Engineer: The target is a DUF4019 domain-containing protein from Burkholderiaceae.

Target sequence: MKKRWGAFALMSIAVVSYAQPAPSLTREQQAGLDKQDHDIAQMADVIVKMIDQNKTGEVWDAGSAVAKKVITREDFVNKVTHDRAALGTAAMRMPMGVKHLHFDGTGNMPAGWFMSVSFDTQFSQARQSAREVVTFVLDPDRVWRFAGYSVR

Starting minibinder: MTIEELKKILEEWPMIEFEVLVKIEGEPKFRVVPVSKDDLDGLERLERYAKERGKKFRIIAVTPDPDFFDQFSDDDDDFFYEQFFGNNNR

Folding the sequences together gives this model.
């Protein structure tokens, strides 16, 4: 089955750019925020599984144009491959939550709204769990697109 | 982001408290300031503090997530880069 990662998954994410819990949110408001976090975490799960399958270049291809200005396809694939080389196969992934940020774009870092999804992942060749982070940016068309991946 | 843009966010989300990361020209560390629709006093005092000293005041980042900036290193642009792009070749 052929998947168009960015076109399908990112296009279905609504334009919710803000919001995190405050002490007095209603149940309905909290449910909407939880759904946004859940949807972004599902997109991140797709991305890490694509990277597990060595489809790292396809992940970059579907990513935000904002992120593509920071790093080339080749550099991204080489860096991710290098960082994962000693870790082996992902065996268990524990989701650790979703974070939200507006960043003003200082230095080489682009401005925009971002969400990141963290995992504590046990790899087969690692003695300790590693932290994977998948980052998304809200593009001008109000679609959340892949913006970055790291593992430490 | 400007304080005017931040105020628009606060109007849209009046029940949410945000943390704001601020850079003041010449200071080695960022400052973290909580804000909400009903409480911008700390941020505005900090802007006035910078203006009185002829120093630039800039909002670097805004988050609704508590303690997000606790993991931030003031001296390390790599934290933001690594979080967002997954590449430390920069």
């Amino acid at each position: 089955m052929k998947k168009r990662w960015g076109a399908f998954a990112l296009m279905s994410i609504a334009v919710v750019s803000y919001a995190q819990p405050a002490p007095s949110l209603t149940r309905e408001q909290q449910a909407g925020l939880d759904k946004q976090d859940h949807d972004i975490a599902q997109m991140a799960d797709v991305i890490v599984k694509m990277i597990d399958q060595n489809k790292t270049g396809e992940v970059w291809d579907a990513g935000s144009a904002v992120a593509k200005k920071v790093i080339t396809r080749e550099d991204f694939v080489n860096k991710v491959t290098h960082d994962r080389a000693a870790l082996g196969t992902a065996a268990m992934r524990m989701p650790m939550g979703v974070k939200h940020l507006h960043f003003d774009g200082t230095g080489n870092m682009p401005a925009g709204w971002f969400m990141s999804v963290s995992f504590d992942t046990q790899f087969s060749q690692a003695r300790q769990s590693a932290r994977e982070v998948v980052t998304f940016v809200l593009d001008p068309d109000r679609v959340w697109r892949f913006a970055g991946y790291s593992v430490r | 982001m400007t304080i005017e843009e931040l105020k628009k966010i606060l109007e849209e989300w009046p029940m949410i408290e945000f943390e704001v990361l601020v850079k003041i020209e010449g200071e080695p560390k960022f400052r973290v300031v909580p804000v909400s629709k009903d409480d911008l006093d700390g941020l505005e005092r900090l802007e006035r503090y910078a203006k009185e000293r002829g120093k630039k005041f800039r909002i670097i980042a805004v988050t609704p997530d508590p303690d997000f900036f606790d993991q931030f290193s003031d001296d390390d642009d790599d934290f933001f880069y690594e979080q967002f792009f997954g590449n430390n070749n920069r």

Analyst: All structures and binding effects here are computed predictions, not laboratory measurements.

Engineer: Binder F68 rests against target K99 and L101, and binder Y81 against target V70. Would F68W+Y81Q be worth keeping?

Analyst: No, predicted binding declines, and no reliable pose emerges. Tryptophan may crowd its site, or glutamine may cover the valine poorly; the pair doesn't separate these.

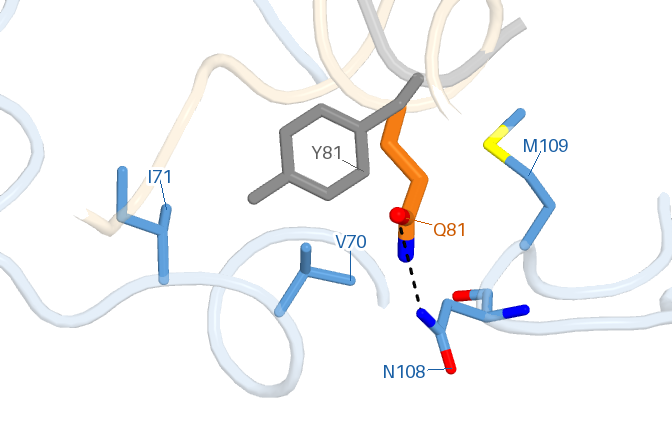
Y81Q near target V70, I71, N108 and M109, with the old side chain gray, the new one orange and target residues blue. Here and below, any dashes link polar atoms that lie close in one sampled model; only those that persist from model to model count as bonds in the text.

Engineer: Binder E82 only grazes target S150. Does E82Y gain or lose affinity?

Analyst: Neither; predicted affinity is about the same, so the baseline stays. The tyrosine skims target K79, S150 and R152, while binder Q83 gains a hydrogen bond to that arginine. The ring probably buries too little surface to matter.

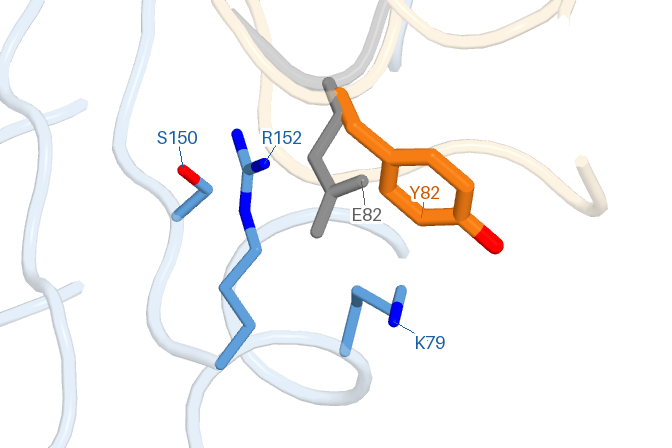
E82Y beside target K79, S150 and R152.

Engineer: Consider E17R+N87D. Binder E17 has no steady target contact, and N87 leans on target K79. Is binding raised, lowered or preserved?

Analyst: Lowered sharply in the prediction, with no trustworthy placement of the binder. Aspartate might seem suited to a nearby lysine, so the contacts don't explain this, and either charge change could be responsible.

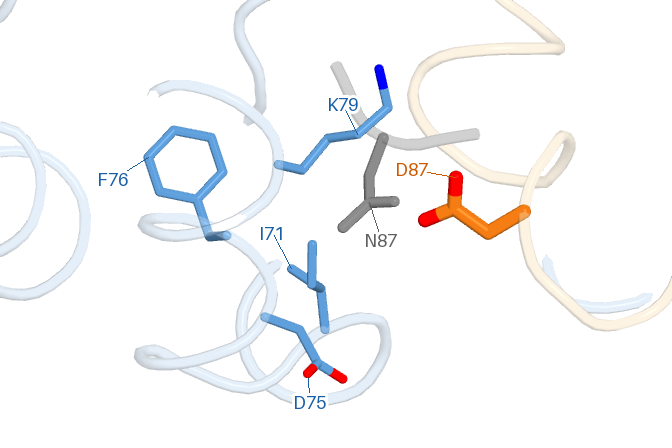
N87D, overlaid on the baseline pose, near target I71, D75, F76 and K79.

Engineer: Binder D65 touches target K99 and hydrogen-bonds to target H100, including its backbone. Binder F68 meets target K99 and L101. Is D65M+F68L an improvement?

Analyst: No, it's a large predicted step backward, and the pose is uncertain. Methionine cannot reproduce aspartate's side-chain hydrogen bonds, and leucine offers less surface than phenylalanine; both may contribute.

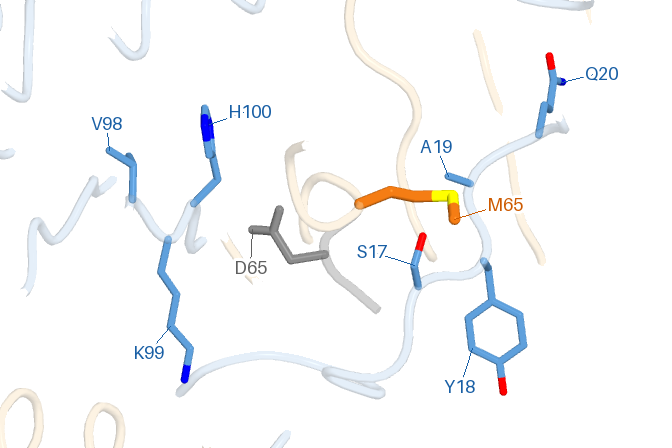
D65M near target V98, K99 and H100.

Engineer: Binder R58 forms a salt bridge with target D104, and binder F80 sits against target F103 and M109. Would R58K+F80E disrupt binding?

Analyst: Yes, modelled binding is badly disrupted, leaving no dependable pose. Lysine keeps the positive charge, so a carboxylate facing a hydrophobic patch seems the likelier problem, though neither mutation is isolated.

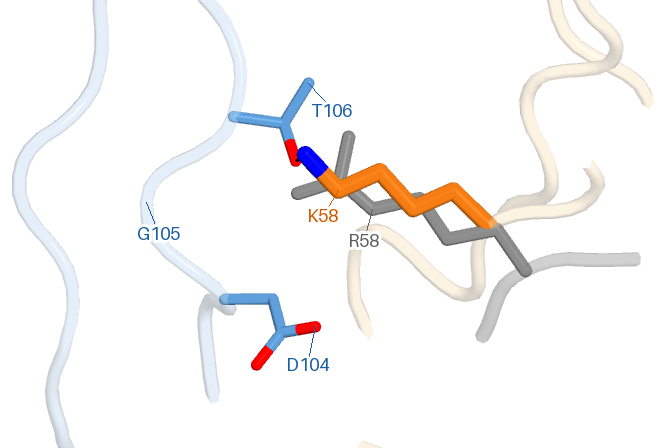
R58K beside target D104, G105 and T106.

Engineer: Binder Q83, on the third helix, just brushes target V133 and T135, while binder N87 contacts target K79. Does Q83Y+N87L undermine what the baseline does well?

Analyst: No, it builds on it: predicted binding improves, and this becomes the baseline. Y83 lies against target S116 and V133 and hydrogen-bonds to the serine, while L87 hardly reaches target K79. Tyrosine's ring and hydroxyl plausibly suit this partly polar surface, although leucine's share is unknown.

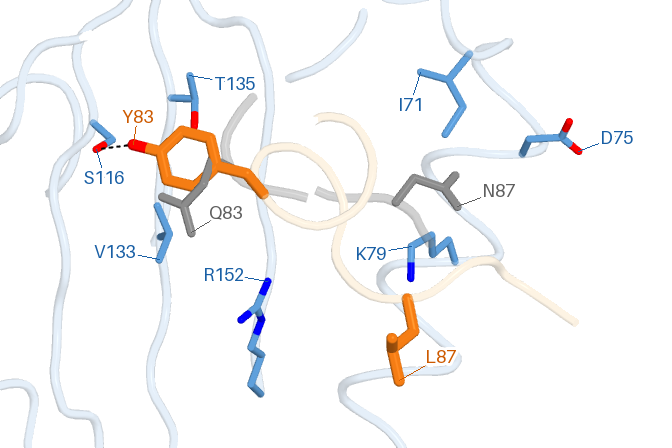
Q83Y+N87L among target K79, S116, V133, T135 and R152.

Engineer: Binder Y83 now engages target S116 and V133, whereas binder F72 has no lasting target contact. Would F72W+Y83N be worth adopting?

Analyst: No, computed binding declines. W72 finds no steady partner, and N83 hydrogen-bonds to target R152 instead. The pose shifts, parting binder F84 from target M109 and moving binder F85 from target V70 to F114. A new hydrogen bond may not make up for losing the ring.

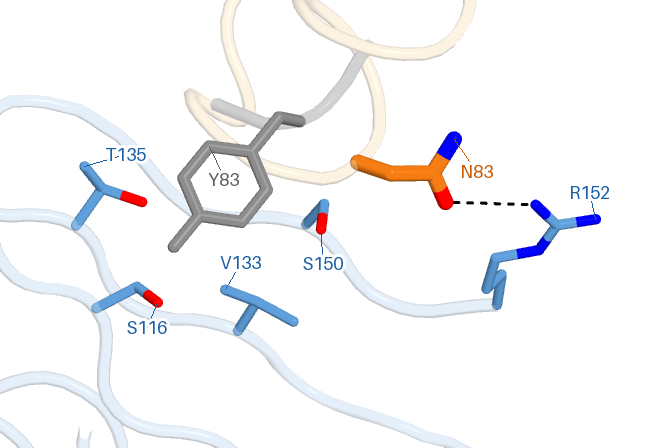
Y83N near target S116, V133, T135, S150 and R152.

Engineer: Binder A61, on the third strand, touches target F103. Binder D65 meets target K99 and hydrogen-bonds to the target's H100 backbone. Does A61Y+D65I gain or lose affinity?

Analyst: It loses much of its predicted affinity, and the binder has no convincing placement. Tyrosine may be too bulky where the strands meet, while isoleucine removes aspartate's polar group.

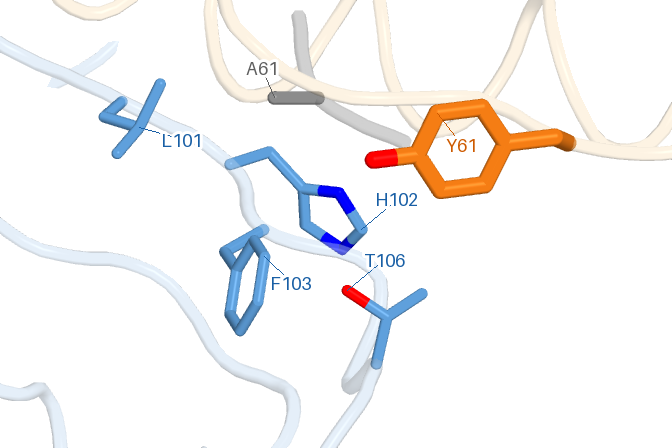
A61Y, overlaid on the baseline pose, beside target L101, H102, F103 and T106.

Engineer: Consider E19F, at a position on the binder's first strand without steady target contact. Does it raise, lower or preserve binding?

Analyst: It lowers predicted binding. F19 makes no steady contact either, so the interface offers no explanation.

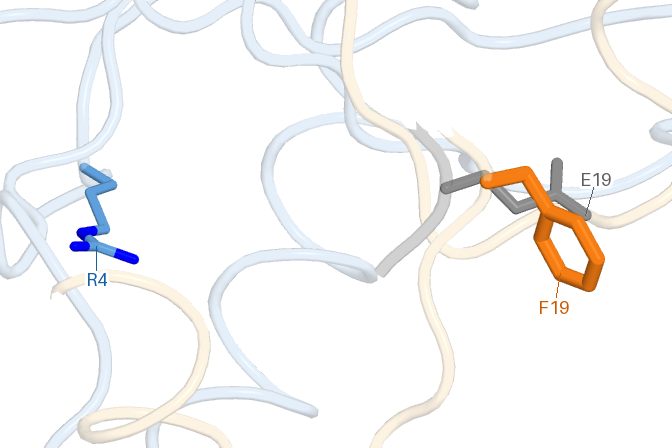
E19F with target R4.

Engineer: Binder I16 has no stable target partner in this baseline, and Y83 holds target S116 and V133. Is I16M+Y83D an improvement?

Analyst: No, modelled binding takes a large step backward. M16 stays unengaged, and D83 makes a backbone hydrogen bond to target S150. As the pose shifts, binder Y81 and F85 leave target V70, and binder F84 leaves target M109, though binder L87 picks up both. This again suggests the tyrosine matters, with a second mutation clouding the comparison.

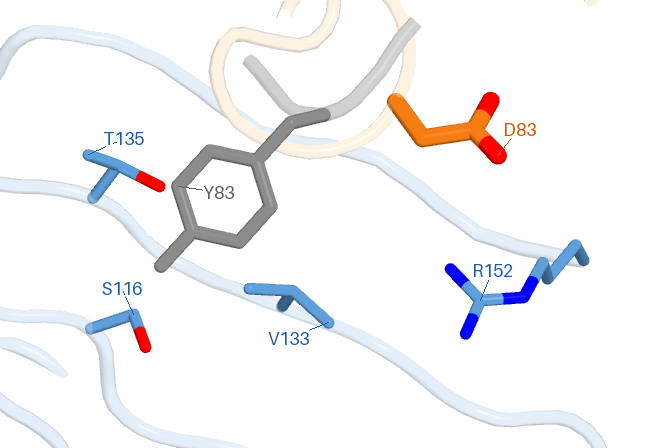
Y83D near target S116, V133, T135 and R152.

Engineer: Binder Y81 lies against target V70 and M109, while binder N89 lacks a steady target contact. Would Y81L+N89Y disrupt binding?

Analyst: No, predicted binding looks undisturbed, and the baseline stays. L81 keeps target M109 but not V70, and Y89 gains no lasting contact. A smaller hydrophobic side chain may suffice at 81.

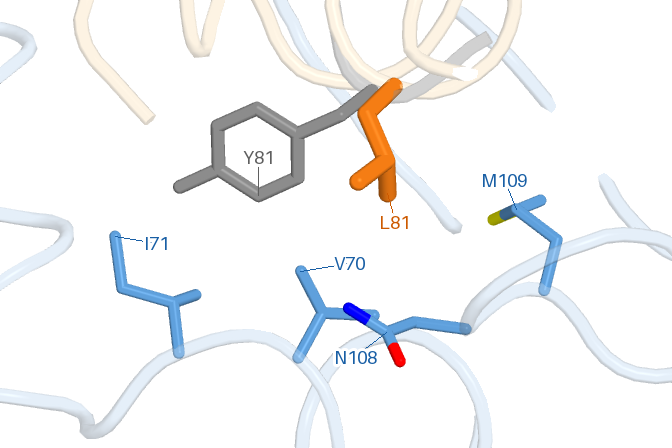
Y81L beside target V70, I71, N108 and M109.

Engineer: Binder V62 pairs backbone to backbone with target H102, and binder D65 contacts target K99 and the H100 backbone. Does V62Q+D65M undermine the baseline?

Analyst: Yes, predicted binding falls steeply, with no reliable pose. Glutamine can still form backbone bonds but favors strands less than valine. Losing D65 is a recurring suspect, though always alongside another mutation.

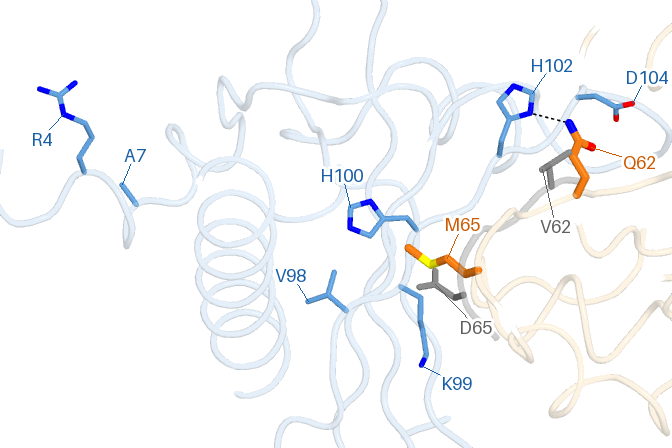
V62Q+D65M near target K99, H100, H102 and D104.

Engineer: Binder F79, on the third helix, has no steady target contact, and L87 only grazes target K79. Would F79Q+L87N be worth keeping?

Analyst: Yes, predicted binding improves, making this the baseline. Q79 stays unengaged, the restored N87 just brushes target K79, and binder F85 gains contact with target P110. Polar side chains may suit these peripheral positions, but neither mutation can take sole credit.

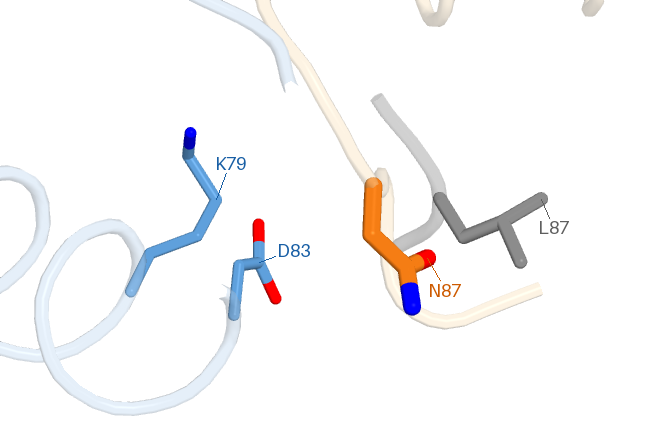
L87N beside target K79 and D83.

Engineer: Binder S36, on the second strand, makes no steady target contact. Does S36K gain or lose affinity?

Analyst: It gains predicted affinity and is carried forward. K36 doesn't engage the target, but binder M1, I9 and E12 gain contacts with target D104, H102 and W113, respectively. Binder W13 loses target L33, and binder A61 loses target L101. The effect looks indirect, and its cause is unclear.

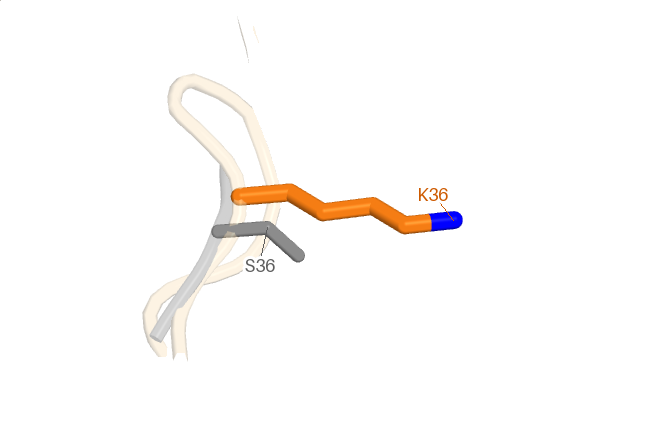
S36K, with no target residue close enough to draw.

Engineer: Consider I9F+R58T. Binder I9 nestles against target H102 and W113, while binder R58 salt-bridges target D104 and touches T106. Is binding raised, lowered or preserved?

Analyst: Lowered, the prediction says. F9 keeps only target W113, and T58 merely skims target T106. Binder D78 and F80 gain contacts, while E12 and W13 lose some. The missing salt bridge or crowding by the larger ring could explain the decline.

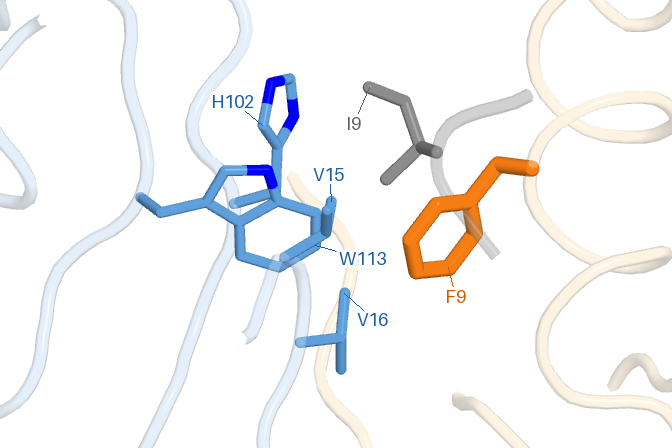
I9F near target V15, V16, H102 and W113.

Engineer: Which design comes out best overall?

Analyst: The one carrying S36K+F79Q+Q83Y, with position 87 back at asparagine. It is predicted to bind far better than the start, with a confidently modelled interface.

Final sequence: MTIEELKKILEEWPMIEFEVLVKIEGEPKFRVVPVKKDDLDGLERLERYAKERGKKFRIIAVTPDPDFFDQFSDDDDDQFYEYFFGNNNR

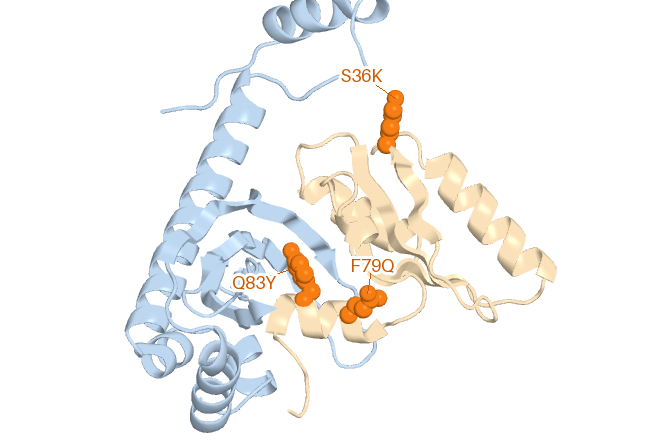
The final complex, with the target pale blue, the binder pale orange and side chains that differ from the start as orange spheres.

Engineer: What does this target want from a binder?

Analyst: The predictions favor a strand whose I60 and V62 backbones pair with target D104 and H102, with small A61 between them. Polar groups flank it: binder R58 bridges to target D104, and binder D65 hydrogen-bonds to target H100.

They also favor aromatic cover. Binder F68, F69, F80, F84 and F85 spread over the hydrophobic surface around target L101, F103, M109 and V70, while binder I9 and W13 meet target W113. At binder 83, a ring bearing a hydroxyl suits target S116 and V133. Binder 81 appears to tolerate leucine, and the preferred design has polar residues at 79 and 87 and lysine at 36.

The changes to avoid appear to be hydrophobic replacements for binder D65, bulk at 61, an acid at 80 and short polar side chains at 83, though each warning rests on paired mutations. Even positions without target contacts can alter predicted binding, as E19F and S36K show.